# Minibinder mutations against a PadR-like transcriptional regulator

The target is a PadR-like family transcriptional regulator from Roseobacteraceae.

Target sequence: MRISGRPLEILLFLSNFPQESFAGYSLSKSLGISSGTLYPLLVKLEEAGLLDSQWEDGDPQELGRPRRRYYKVNGQGIAALNEKMRSIHPQFEPVVTGDPVINSVLGAK

Starting binder: MISELIKQMIEFAIEQAEKTLDPKELRQLIELLEILAKVNPNYPGLAELVKAYRKKLRELEKLEKKKQ

The predicted pose of the binder on its target:
């Protein structure tokens, strides 16, 4: 998948926090992207295999609200960012050896 | 906080934006750096660098137009 514009922005934000999951409304607020634009992009990125999502655990009555869907970048999403950099300059090689956060995301499978 | 990957992407993109004479490459680097500046607002001086690179892009695009 070629990545530019808003999809690229979403992946870059999530890649600053590769071990964290974010609710859609938090992403909308953090990125300044309306929910009507954001949610279709999140669906596309998940369908492309670049991020994962899970429903929040818990009883809505205890939460005092509906369950939220949370999104997190995965190893394929980080690999797609590396490929984006190589498309600009083929010699891009990030030094990620020994980074347990990135290795954990990349090695989840 | 900035992940190590994002930091390396910023540093690489700055280095290439300073070197390049190809307006197509510079435009791609500026697009990336603008997004990186937006999602990393605490990275010092990045927005100012992007402004300088946009000026460089305009100059390179003028030269490309003359070659046509």
């Amino acid at each position: 998948m070629r990545i530019s514009g808003r999809p690229l922005e979403i992946l870059l934000f999530l890649s600053n926090f590769p071990q964290e999951s974010f609710a859609g409304y938090s992403l909308s607020k953090s990125l300044g992207i309306s929910s009507g634009t954001l949610y279709p992009l999140l669906v596309k990125l998940e369908e492309a295999g670049l991020l994962d999502s899970q429903w929040e655990d818990g009883d809505p009555q205890e939460l005092g609200r509906p369950r939220r869907r949370y999104y997190k970048v995965n190893g394929q999403g980080i690999a797609a960012l590396n490929e984006k950099m190589r498309s600009i300059h083929p010699q891009f090689e990030p030094v990620v050896t020994g980074d347990p956060v990135i290795n954990s995301v990349l090695g989840a499978k | 906080m900035i992940s190590e990957l994002i930091k390396q992407m910023i540093e690489f993109a700055i280095e290439q934006a300073e070197k390049t004479l190809d307006p197509k490459e510079l435009r791609q680097l500026i697009e990336l750096l603008e997004i990186l500046a937006k999602v990393n607002p605490n990275y010092p001086g990045l927005a100012e660098l992007v402004k300088a690179y946009r000026k460089k892009l305009r100059e390179l695009e003028k030269l490309e137009k003359k070659k046509q």

All structures and outcomes here are computed by a model, so they are plausible but untested by experiment.

## Q16A+E25M+L29M+V39A

This mutant gives a large predicted loss against the starting design. Originally, binder Gln16 rests against target His89, binder Leu29 against target Ile88, and binder Val39 against target Phe13, while binder Glu25 makes only glancing contact. The two alanines may strip away useful packing, but the mutant cannot be placed reliably on the target, so the cause is uncertain.

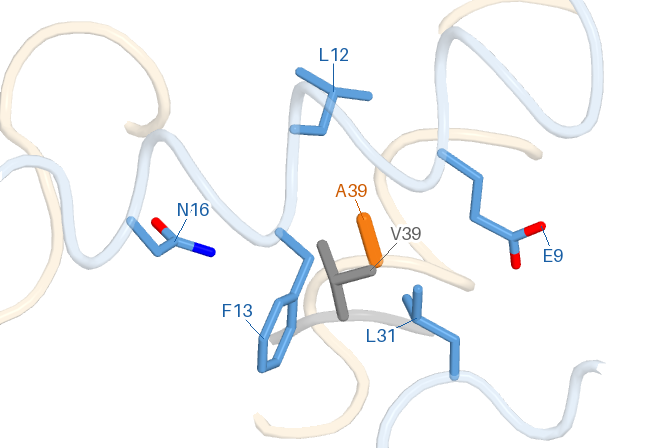
V39A near target Glu9, Leu12 and Phe13, with the old side chain gray, the new one orange and target residues blue. In every panel, a dashed line is a polar contact in that particular model; the text counts only contacts that most of the models share.

## I2F+Q16M+E25F+E31D

Together these mutations are expected to hurt. Binder Met16 stays against target His89 and binder Phe25 meets target Ile88, but the binder's Phe2 and Asp31 find no lasting partner. Binder Leu5 also trades target Pro94 and Ile102 for Leu81, suggesting that the first helix sits less well.

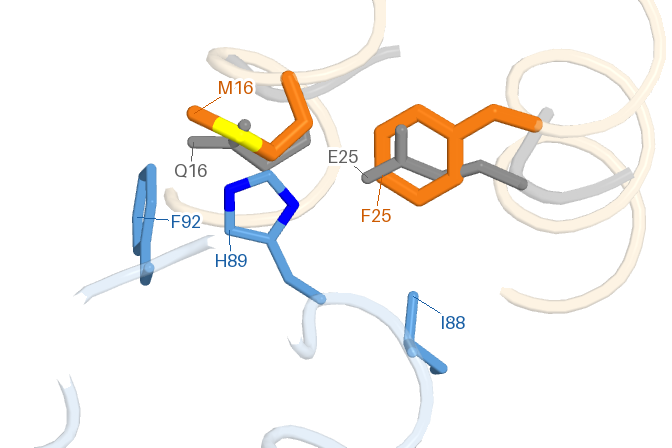
Q16M+E25F beside target Ile88, His89 and Phe92.

## L5Y

L5Y brings a predicted gain and becomes the best design so far. In the binder's first helix, leucine touches target Pro94 and Ile102. Tyrosine keeps both, extends to target Ser15, Ile78, Leu81 and Phe92, and hydrogen bonds to target Asn82. The ring probably fills this largely nonpolar pocket better while offering a polar tip. Elsewhere, binder Glu25 gains a hydrogen bond to target His89.

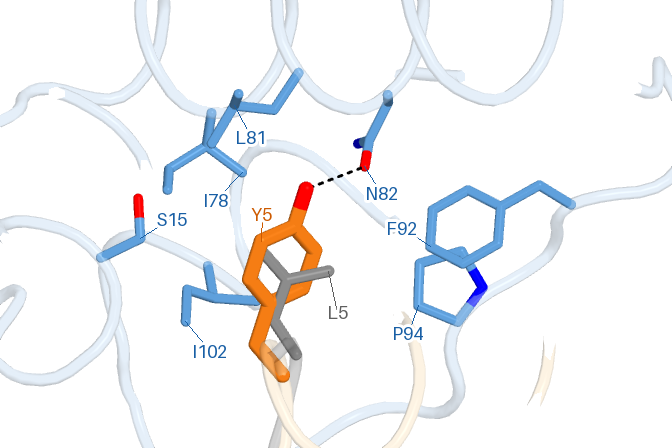
L5Y among target Ser15, Ile78, Leu81, Asn82, Phe92, Pro94 and Ile102.

## M1H+F12Y+L32V+K38R

Added to L5Y, this set is expected to help, and all four mutations are carried forward. Binder Tyr12 retains phenylalanine's contacts and adds hydrogen bonds to the target backbone at His89, Gln91 and Phe92. Binder His1 bonds to the backbone of target Asn16 and leans on target Phe17, residues that methionine only grazes.

Binder Val32 still meets target Met85, and binder Arg38 preserves the salt bridge to target Glu9, still near the like charge of target Arg6. The new hydrogen bonds could explain the gain, but no mutation is tested alone.

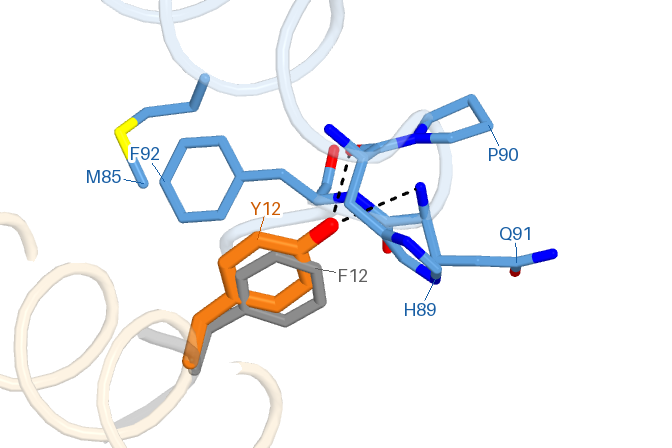
F12Y beside target Met85 and the loop from His89 to Phe92.

## Q16E+E25D+L29F+L36M

A large predicted loss follows this combination. The binder's Gln16 and Glu25 both hydrogen bond to target His89, whereas their replacements hold no stable contact. Binder Phe29 remains on target Ile88, but binder position 36 switches from target Leu12 to Met85. The binder moves and loses bonds at its N-terminus, so the damage seems to spread beyond the mutated sites.

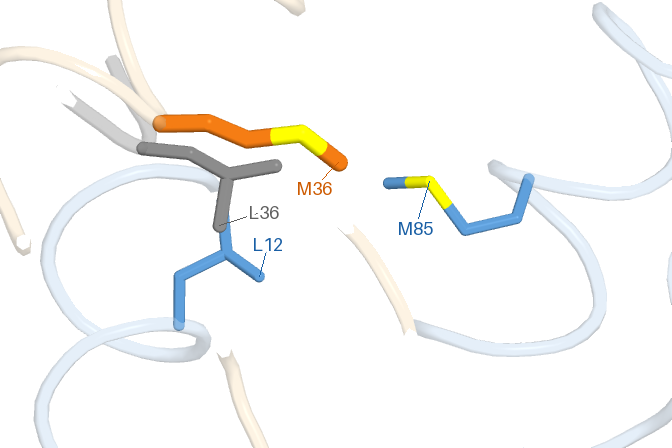
L36M with target Leu12 and Met85.

## Q8V+Q28E+I35V+V39A

These mutations are expected to hurt badly. Binder position 8 lets go of target Pro94 and Val95, and position 28 releases target Ile88. The binder's shorter Val35 no longer reaches target Leu12, and its Ala39 loses target Glu9, Leu12 and Phe13. Removing support from both helices at once probably explains why the binder settles differently.

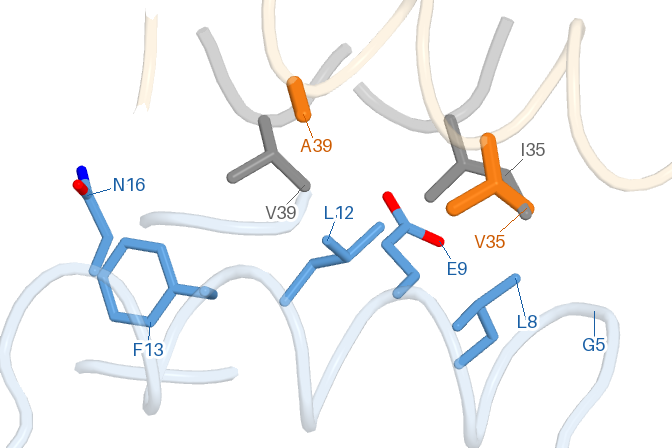
I35V+V39A facing target Gly5, Leu8, Glu9, Leu12 and Phe13.

## Q8N

Q8N leaves the prediction about level and is not kept. Asparagine still touches target Val95, but lacks glutamine's hydrogen bond to that residue's backbone and its contact with target Pro94. That bond therefore appears dispensable.

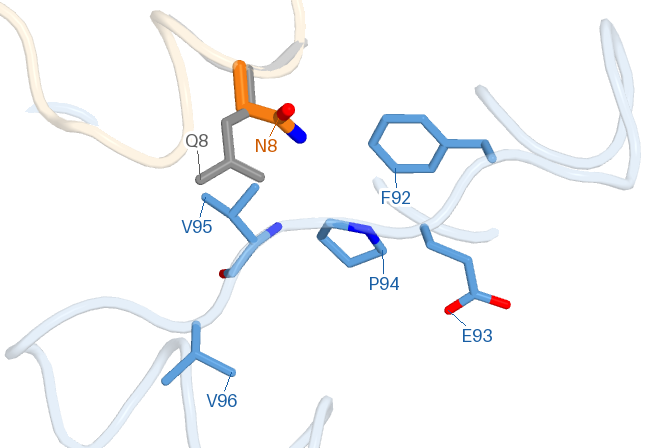
Q8N along the target loop from Phe92 to Val96.

## R54K

No appreciable change is predicted for R54K, so arginine stays. Neither side chain engages the target from this site in the binder's third helix, and the swap preserves the positive charge.

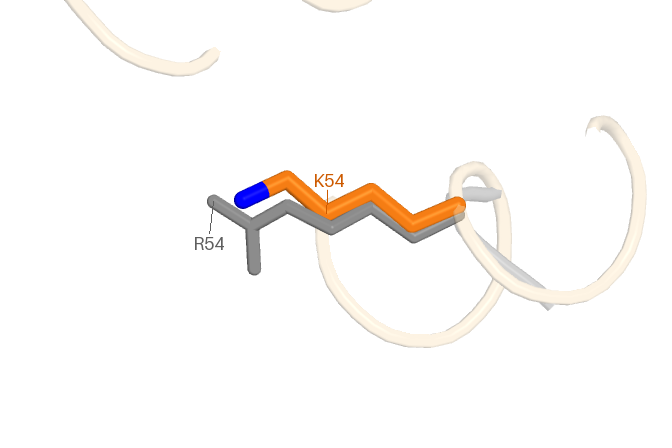
R54K, with no target residue near enough to draw.

## S3F+E25D+Q28E+L29R

The prediction for this mutant is a large loss. Binder Ser3 hydrogen bonds with target Ser15 and Asn16, while phenylalanine finds no steady partner. Binder Asp25 loses the bond to target His89, and the binder's Glu28 and Arg29 only brush target Ile88 as the complex rearranges. Bulk at a small polar site and charges beside a hydrophobic residue may both contribute.

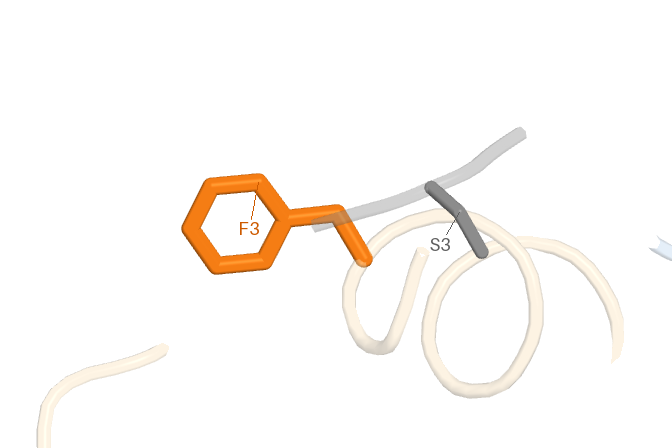
S3F, with the old binder laid onto the new pose and no target residue near enough to draw.

## I2T+Y5L+E25N+I35L

This set is expected to hurt. Returning binder position 5 to leucine removes the hydrogen bond to target Asn82 and leaves contact with only target Ile78 and Pro94. Binder Leu35 misses target Leu12, binder Asn25 drops the bond to target His89, and binder Thr2 remains peripheral. The result fits the earlier benefit of tyrosine, though the other mutations may share the blame.

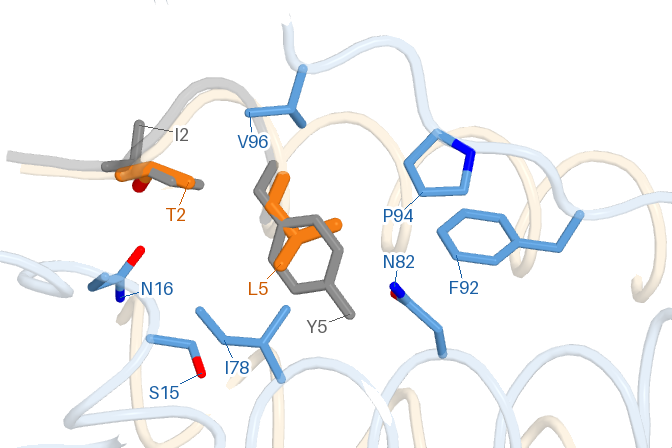
I2T+Y5L near target Asn16, Ile78, Asn82 and Pro94.

## Q16H

Q16H is predicted to be roughly neutral and is not adopted. Histidine lies against target His89 as glutamine does, but without the hydrogen bond, which suggests that simple contact is enough here.

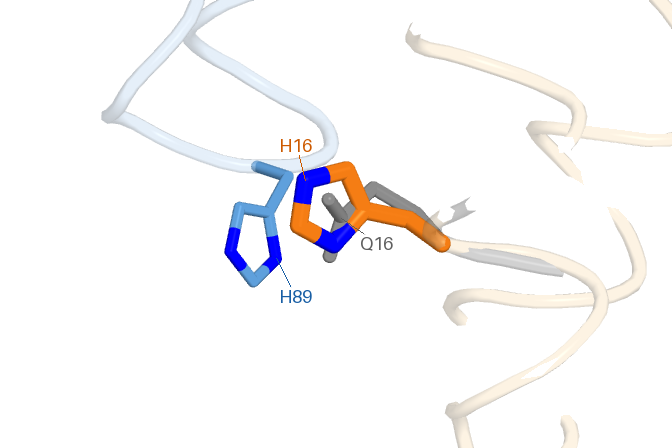
Q16H next to target His89.

## Y5F+M9K+L36M+R38E

A large loss is predicted, and no dependable bound arrangement emerges. Judging from the old contacts, binder Phe5 lacks the hydroxyl for target Asn82, and binder Lys9 brings charge among target Leu12, Met85 and Phe92. Binder Glu38 would repel target Glu9, while binder Met36 alters a contact with target Leu12. Any of these could matter.

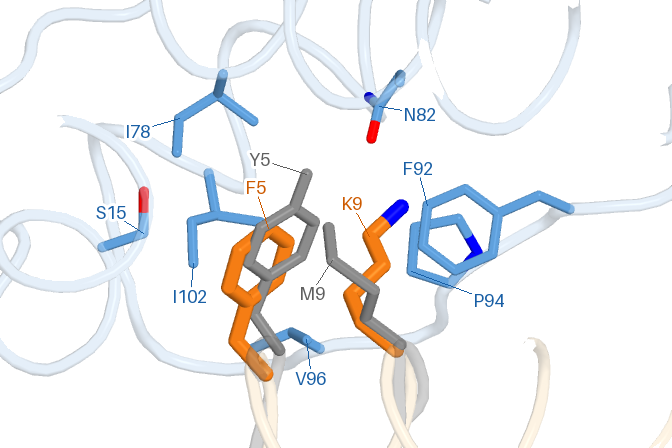
Y5F+M9K laid onto the earlier design's pose, near target Ile78, Asn82, Phe92 and Pro94.

## M9W

M9W is expected neither to help nor to hurt, and methionine stays. Tryptophan retains target Leu12, Met85 and Phe92 and also reaches Leu81 and Lys84. However, binder Tyr5 loses contact with target Phe92, and binder Tyr12 no longer rests against target Gln91. The larger ring seems to fit at its neighbours' expense.

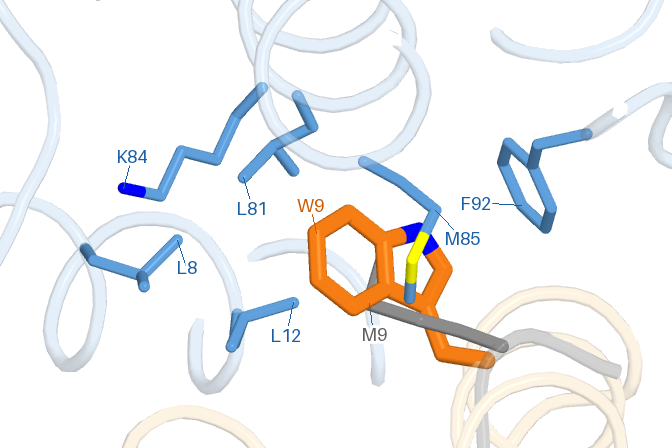
M9W among target Leu12, Leu81, Lys84, Met85 and Phe92.

## I2M+Y5E+L29F+E31L

This combination produces a large predicted loss. The binder has no trustworthy placement, so its new contacts are unknown. Binder Glu5 is a reasonable suspect, since it puts a charge where tyrosine lies among target Ile78, Leu81 and Phe92. Binder positions 2 and 31 have little contact to lose, but bulkier Phe29 beside target Ile88 could also contribute.

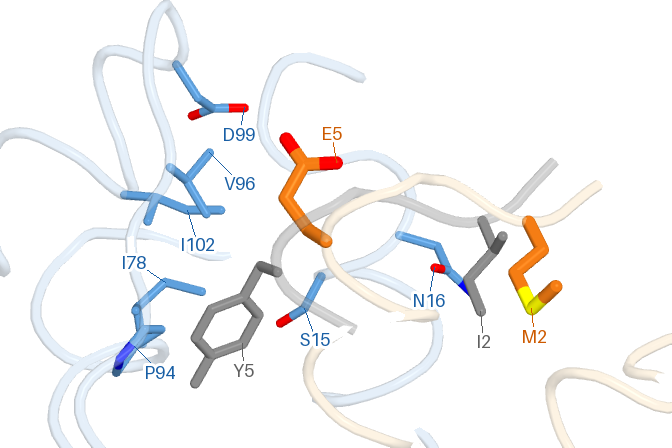
I2M+Y5E laid onto the earlier design's pose, near target Asn16, Ile78, Pro94 and Ile102.

## E25N

With E25N alone, the prediction hardly moves, and glutamate is retained. Asparagine gives up the hydrogen bond to target His89 and merely skims that residue and target Ile88. The loss with I2T+Y5L+E25N+I35L therefore probably comes from its other mutations.

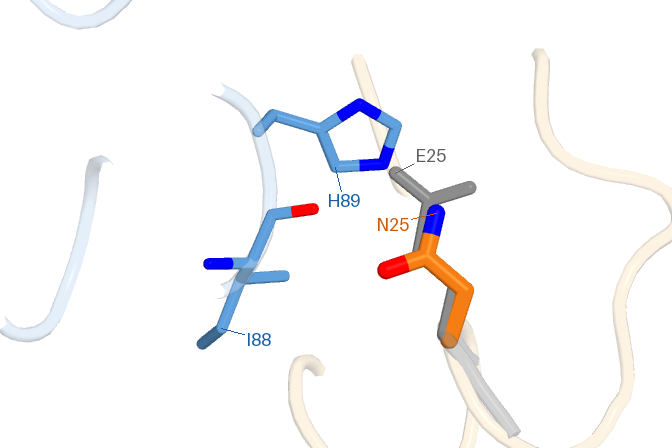
E25N near target Ile88 and His89.

## H1Q+Q8H+M9I+Y12F

This mutant is predicted to be about even with the best design so far and does not replace it. Binder Phe12 loses tyrosine's hydrogen bonds to the target backbone, binder Ile9 loses target Leu12, and binder Gln1 loses target Phe17. In return, the binder's His8 and Glu31 bond to the backbones of target Glu93 and Gly5, respectively. Either these gains compensate, or the hydroxyl of binder Tyr12 matters less than its contacts suggest.

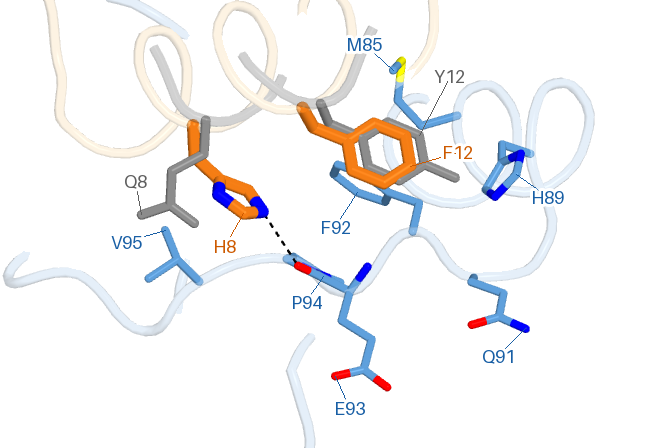
Q8H+Y12F beside target Met85, His89 and the loop from Gln91 to Val95.

## M1H+L5Y+F12Y+L32V+K38R

The best design overall carries these mutations, with a large predicted gain over the start and a confidently modelled interface.

Final binder: HISEYIKQMIEYAIEQAEKTLDPKELRQLIEVLEILARVNPNYPGLAELVKAYRKKLRELEKLEKKKQ

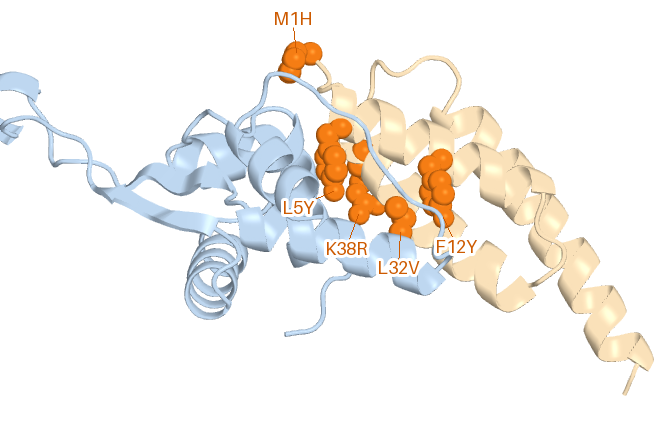
The final complex, with the target pale blue, the binder pale orange and side chains that differ from the start as orange spheres.

The predictions favor a binder that covers the target's hydrophobic surface with two helices. The clearest preference is tyrosine at binder position 5, filling the pocket around target Ile78, Leu81 and Pro94 and bonding to target Asn82. Binder position 12 suits an aromatic ring against the target's His89 to Phe92 loop, and position 9 accepts nonpolar side chains of several sizes.

Evidence from combined mutations also favors small, polar Ser3, a positive residue at binder position 38 facing target Glu9, and aliphatic side chains at binder positions 29, 32, 35, 36 and 39 over target Leu12, Phe13, Met85 and Ile88. Binder positions 8, 16 and 25 can each spare a hydrogen bond. The changes to avoid, all seen in mutants with large predicted losses, are charge at binder positions 5, 9 or 29, charge reversal at 38, bulk at 3, and shorter side chains at 35 and 39.